Q: The starting design is an 82-residue helical minibinder: MDEERVEELLRKLSEMSERAEGRYAPYVERLRRMDPRDYLPVLRALYRDALARGDGYATFYVAAAIVTLESLLREERERRRR

Its target is limonene-1,2-epoxide hydrolase from Actinomycetes: MSVVRQNAVPQNDLEKLSLEFFDAWSRSDVEELLAYFAPDAVYHNVPLEPLKGTGEIQTFLEGYFSAVHLEIVTPLLATVGSTVLSERIDILTVAGRPPFDLPVAGVMTFNDSGAISEWRDYFDLGAAERGTGMIF

The two are predicted to dock like this:
């Protein structure tokens, strides 16, 4: 089932920053993405192991972009304090398969410097594996 | 160390190796005979090999294995502090 493929209009600076960060994933540039994270950030794809610190995040991103291209559409954003909530369509493309739309809900917290300190993504791991043919 | 998560790590690497028609099987066989606490240098060697070959699927799975192992080692250190 397709959903509307249109980003929300950001309502504040953190939502704007979130959309910029999500857009950056389509460039598959590890250094660009790492610059958004605090050095001690925790990035947690909730069905999987949490990544603690930019070293682990770097290893993950290098591996991820070796196999997957990601485009992100974010139809819904909301903000509570320094935390941005998102409802997204993560469009995953793996060689030899059509693009797969993965619905994702995200919770992303920024520190006082505007860097990502914590990011949790909630999604159906089984659906992602069936749609991409990958085993995460 | 959590034996179940170590076995899952090895299972995923075995599946990755099978998709590569056994190219990386020697690494997986070596890991199975080792203490998981010593895996990291072997996993890094495997990562470099896959990367040098341009093998994107293998690189992905080995990166995931490295991250899993780092998490296991961190948890082990935390248990020792208690």

How does the binder sit on it?

A: It has no reliably predicted position. All structures and outcomes here are computed by a model, and none comes from a binding measurement.

Q: What happens with G56R and R74K, both in binder helix 4?

A: Predicted binding is reduced. A glycine becomes large and charged, and one basic residue replaces another. Neither design docks convincingly, so contacts cannot explain the loss. The start remains the parent sequence, the best design so far, on which each variant is built.

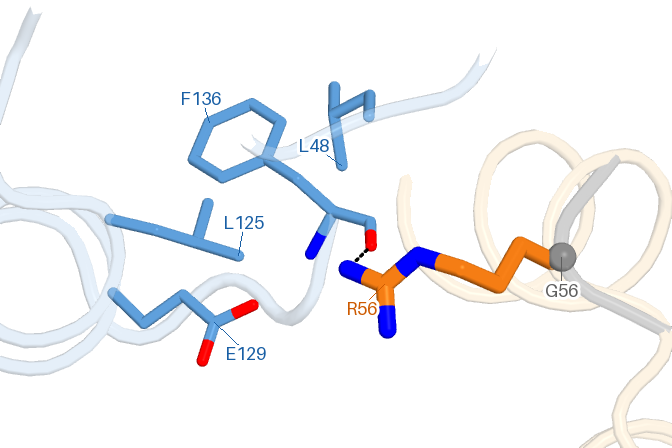
G56R near target L48, L125, E129 and F136, with the old side chain gray, the new one orange and target residues blue. Each close-up shows one of several predicted models, with close polar atoms joined by dashes; the text goes by what most predictions agree on, which may be fewer bonds.

Q: And Y61E with E70A, in the same helix?

A: This variant is predicted to bind more weakly. It trades a ring for an acid and trims another acid to a methyl group, but still finds no definite place on the target.

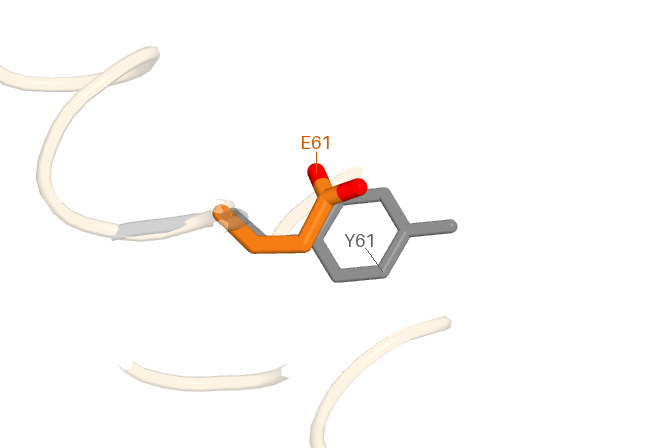
Y61E, with no target residue near enough to draw.

Q: What about Y57M with F60E?

A: Predicted affinity decreases. Helix 4 gives up two aromatic rings, though without a dependable complex the cause is unclear.

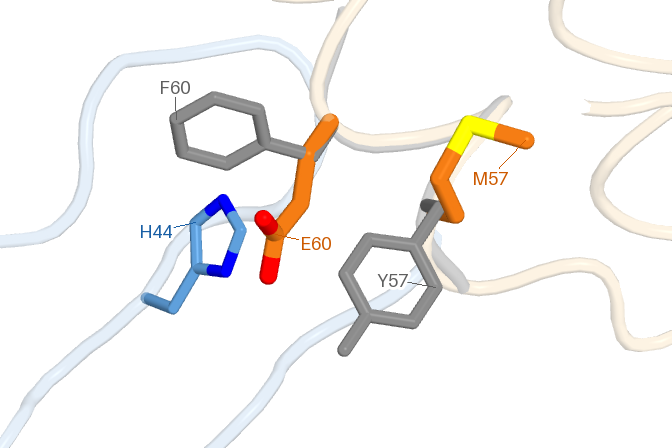
F60E and Y57M, with target H44.

Q: How do G56P and Y61V fare?

A: Predicted binding is weaker. Proline restricts the backbone and valine is smaller than tyrosine, but there are again no trustworthy contacts to compare.

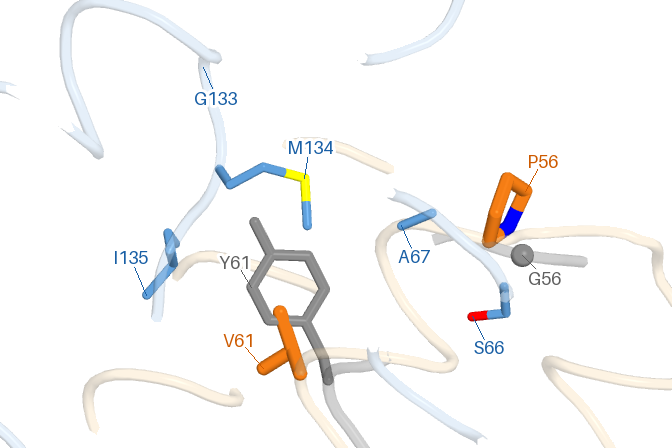
G56P and Y61V, with target S66, A67 and G133 to I135.

Q: And Y61V with E15R, in helix 1?

A: Predicted binding is improved, and both edits enter the parent sequence. The binder now takes a definite position, with its R15 lying against target I135 and its V61 grazing the same residue. Arginine's long carbon stem may suit that nonpolar side chain better than glutamate does. Y61V also appears in the previous, losing variant, but neither edit is tested alone.

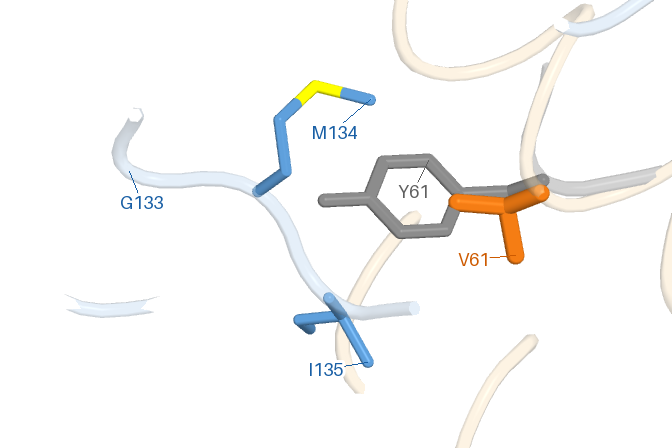
Y61V, with target G133, M134 and I135.

Q: What do G56I and Y57P do?

A: Predicted affinity decreases sharply, and the placement becomes uncertain. In the parent sequence, G56 lies close to target G63, S66 and A67, while binder Y57 rests on target M134 and I135 and hydrogen-bonds to the I135 backbone. Isoleucine may crowd the first spot, and proline cannot reproduce the tyrosine's contacts and may distort the helix.

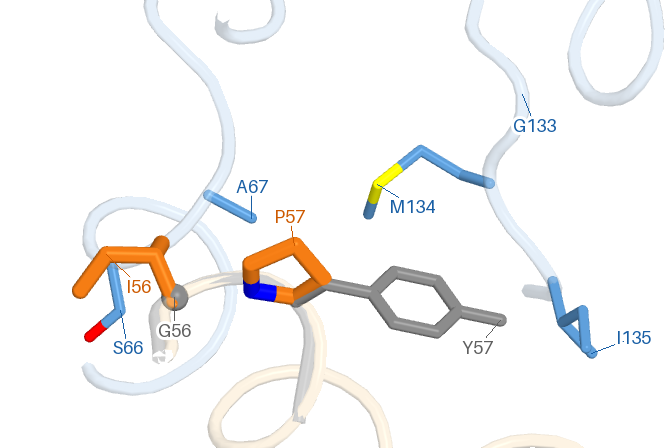
Y57P and G56I, with target S66, A67 and G133 to I135.

Q: What about A63L alone, in helix 4?

A: Predicted binding is much weaker. Binder A63 sits against target T59, and with leucine no clear docking survives. The helices probably approach too closely here for a larger side chain.

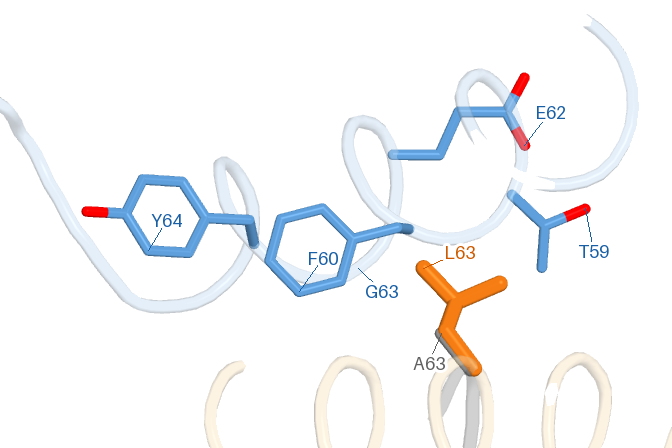
A63L, with target T59, F60 and E62 to Y64.

Q: And K12R with L73I?

A: Predicted binding is greatly reduced, with no settled complex. Binder K12, in helix 1, hydrogen-bonds to the backbone of target F136, whereas binder L73, in helix 4, has no consistent target contact. Arginine's broader tip may fit poorly, or the branched isoleucine may weaken the helix. Even conservative substitutions can be costly.

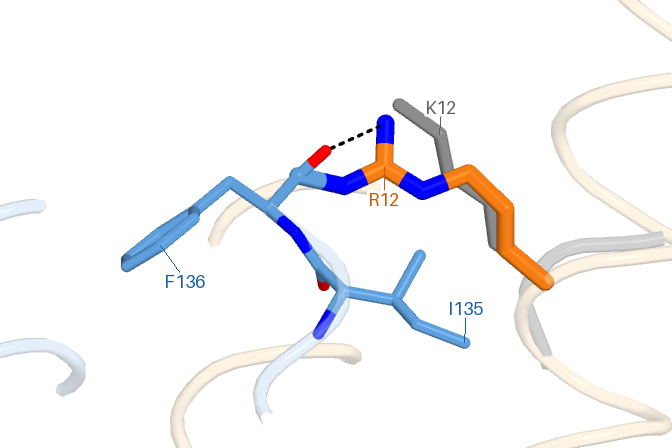
K12R, with target I135 and F136.

Q: How does V67Y do?

A: The variant is predicted to bind far more weakly. Binder V67, on helix 4, nestles among target L51, E56 and T59. Tyrosine is probably too large for that space, which would explain why the binder loses its defined position.

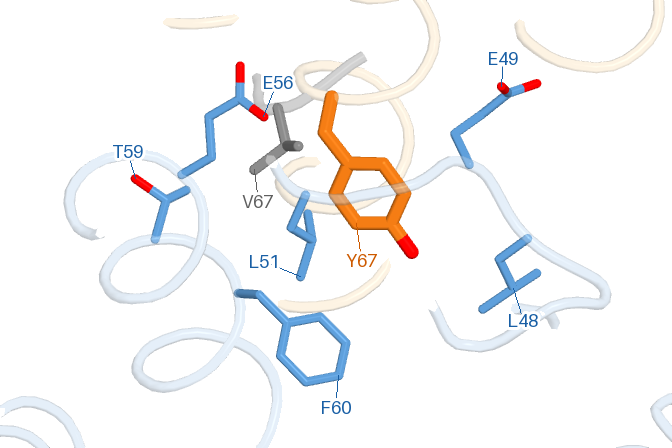
V67Y, with target residues including L51, E56, T59 and F60.

Q: What comes of L51Q with I66G?

A: Predicted affinity decreases greatly, and the docking is unreliable. Binder L51, in helix 3, only brushes target S66, while binder I66, in helix 4, leans on target T59. Glycine removes that side chain and favors helices less, and glutamine makes a nonpolar position polar. Either could be responsible.

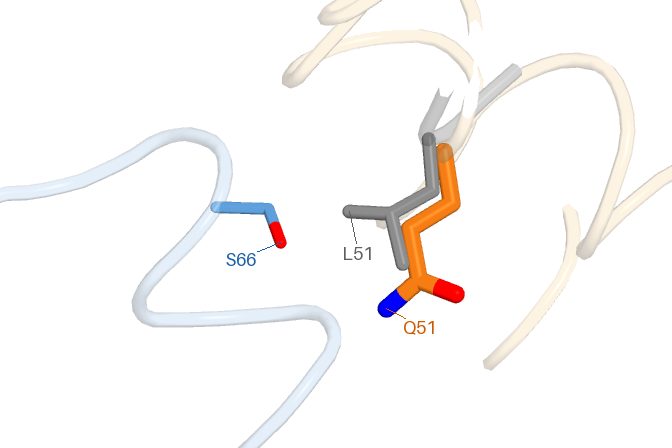
L51Q, with target S66.

Q: And K12S with F60W?

A: Predicted binding is far weaker, with no clear placement. Binder F60, on helix 4, fits among target G63, Y64, M134 and F136, bridging a helix and a loop. Tryptophan may overfill that site, and serine is probably too short to keep the lysine's hydrogen bond to target F136.

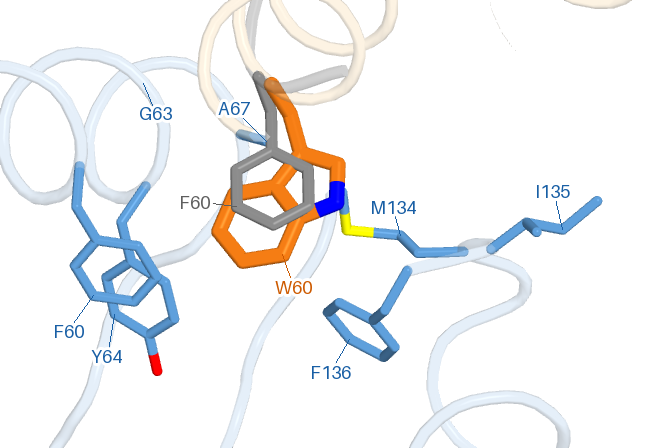
F60W, with target residues including G63, Y64, M134 and F136.

Q: What if Y57R accompanies A63L?

A: Predicted binding is strongly reduced, and the complex is again ill-defined. The binder loses the ring that lies on target M134 and I135, and gains bulk beside target T59. A63L causes a large loss alone, so this says little about arginine at 57.

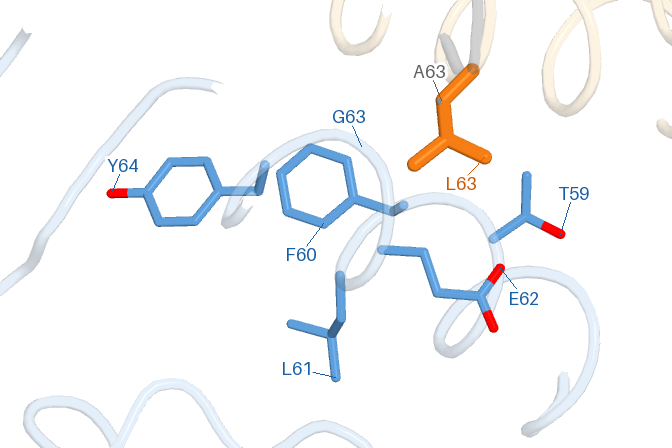
A63L, with target T59 to Y64.

Q: What does E70Q do?

A: Predicted affinity increases, and the edit joins the parent sequence. Binder E70 holds a negative charge near target E56, another acid. Glutamine is similar in size but neutral, and touches that residue only lightly, so the gain probably comes from relieving repulsion. The earlier E70A also removes this charge, but alongside Y61E and in a design with no settled position.

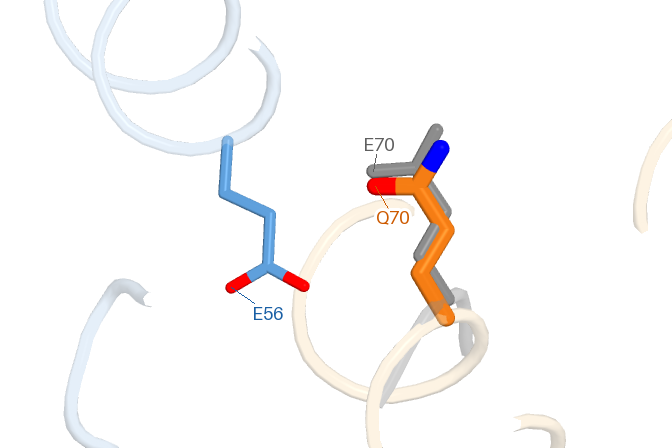
E70Q, with target E56.

Q: How about F60Y with A63D?

A: This variant is predicted to bind much more weakly and has no dependable docking. It adds a hydroxyl to the ring lying among target G63, Y64, M134 and F136, and a charge where alanine meets target T59. Burying polar groups without partners is costly, which may apply at either site.

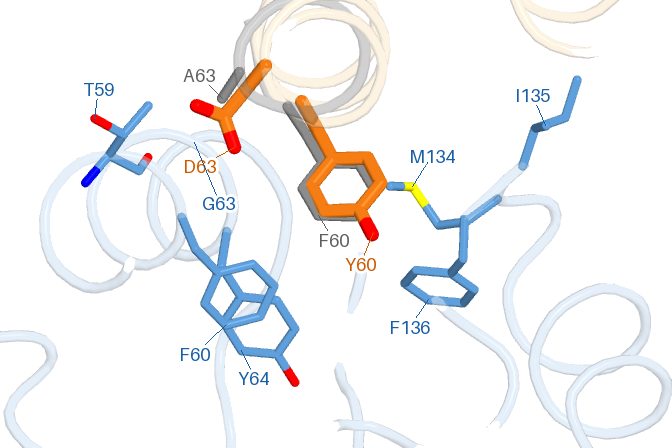
F60Y and A63D, with target residues including T59, Y64, M134 and F136.

Q: And Y47I, in helix 3?

A: Predicted affinity decreases steeply, and the placement is lost. Binder Y47 only skims target E62 and G63, so its contacts do not explain a loss this large. The ring might help support the binder's own fold.

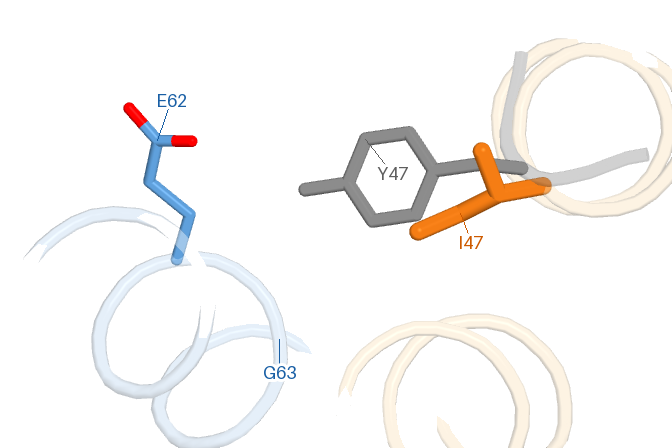
Y47I, with target E62 and G63.

Q: What happens with R15K and A64M?

A: Predicted binding is greatly improved, and both edits are carried forward. Binder K15 lies on target I135, as the arginine does in the parent sequence. On helix 4, A64 makes no lasting target contact, but M64 reaches the target's F60. A flexible, nonpolar side chain meeting an aromatic ring is a plausible source of the gain, though no variant separates the two edits.

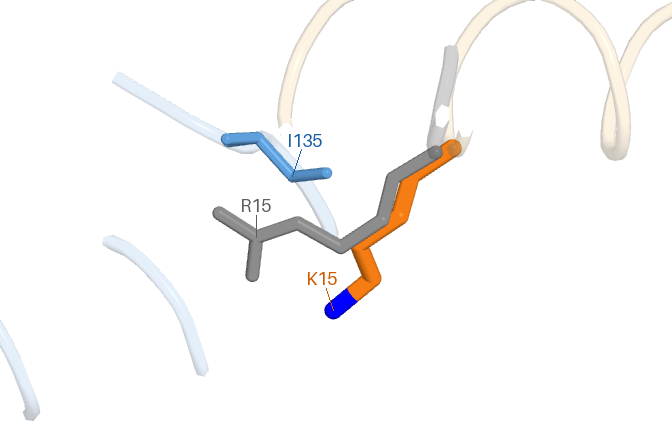
R15K, with target I135.

Q: What about G56S with Q70F?

A: The variant is predicted to bind more tightly and becomes the parent sequence. Where glycine makes only glancing contacts, binder S56 hydrogen-bonds to the backbone of target S66 and presses on target A67. Binder Q70 by now rests on target E56, and F70 covers both that residue and target T59.

Elsewhere, binder F60 exchanges target G63 for A67 and V68, and binder M64 gains target F136. A small hydrogen-bonding group and a broad, uncharged ring may both help seat the helix, but their shares are unknown.

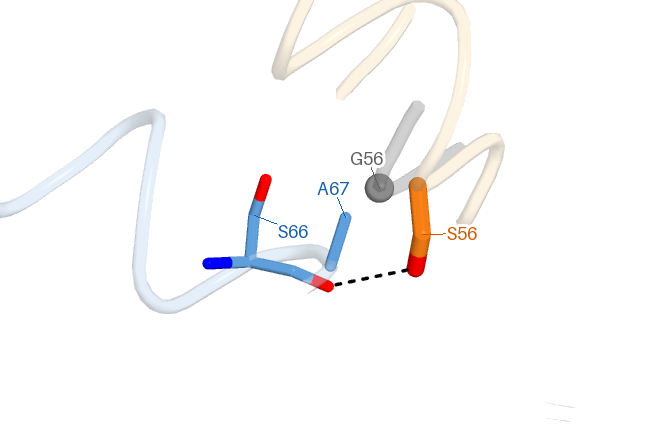
G56S, with target S66 and A67.

Q: And Y57S with F60Y?

A: Predicted binding is much reduced, though the binder still docks. Its S57 keeps target M134 but loses I135. Its Y60 keeps target Y64, M134 and F136, but shifts from target A67 and V68 to target F60 and G63.

Binder R19 and V61 gain contact with target I135, and binder V67 with target E56. However, binder T59, M64 and I66 lose target S66, F136 and T59, respectively. The smaller residue at 57, the added hydroxyl at 60, or both, seem to seat the helix less favorably.

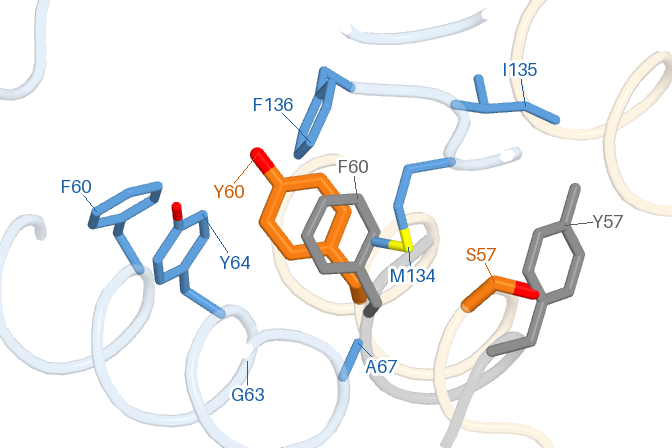
F60Y and Y57S, with target residues including Y64, A67 and M134 to F136.

Q: How do F60R and F70M fare?

A: Predicted binding is far weaker, with no reliable complex. Arginine brings a charge to the largely nonpolar site formed by target Y64, A67, V68, M134 and F136, while methionine replaces the ring on target E56 and T59. Burying that charge is a plausible cost, but either edit may contribute.

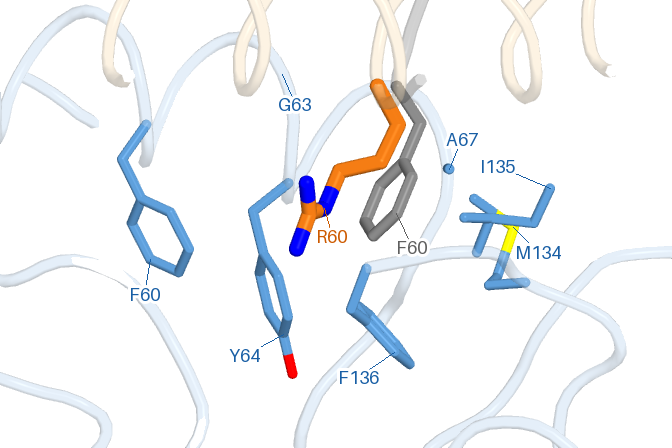
F60R, with target residues including Y64, A67, M134 and F136.

Q: Which design comes out best overall?

A: The one carrying E15K, G56S, Y61V, A64M and E70F relative to the start. It is predicted to bind far more tightly, with a confidently modelled interface.

Its sequence is: MDEERVEELLRKLSKMSERAEGRYAPYVERLRRMDPRDYLPVLRALYRDALARGDSYATFVVAMAIVTLFSLLREERERRRR

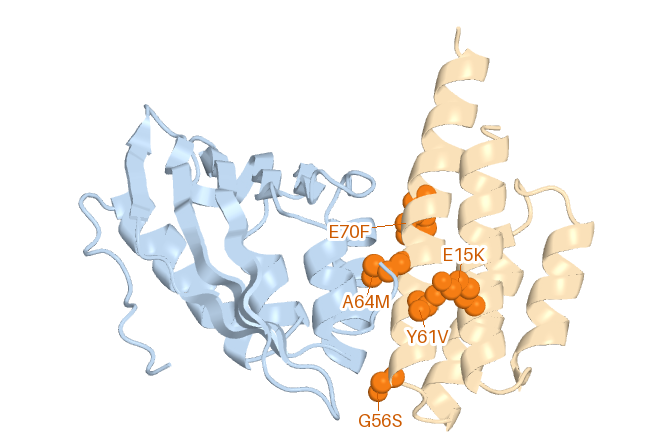
The final complex, with the target pale blue, the binder pale orange and side chains that differ from the start as orange spheres.

Q: What does this target want from a binder?

A: The predictions favor a largely nonpolar face on helix 4, laid along the target helix spanning E56 to A67 and against the target loop from G133 to F136. On the binder, that means aromatic Y57 on the loop, F60 between loop and helix, and a long nonpolar M64 reaching target F60 and F136. Binder I66 and V67 meet target T59. Small residues are favored at binder positions 56 and 63, with serine at 56 offering a hydrogen bond, and an uncharged residue is favored at 70.

Around this core, binder K12 and K15 lay long side chains on target I135, and binder R19 hydrogen-bonds to the backbone of target G133. Binder R5 and R74 form salt bridges with target E49 and E56, respectively, and binder S71 hydrogen-bonds to target E49.

The predictions most clearly disfavor bulk at binder positions 63 and 67, an acid at 70, and isoleucine in place of Y47. Every variant replacing binder Y57 or F60 also loses, always with a second edit present, so keeping those rings is the safer choice.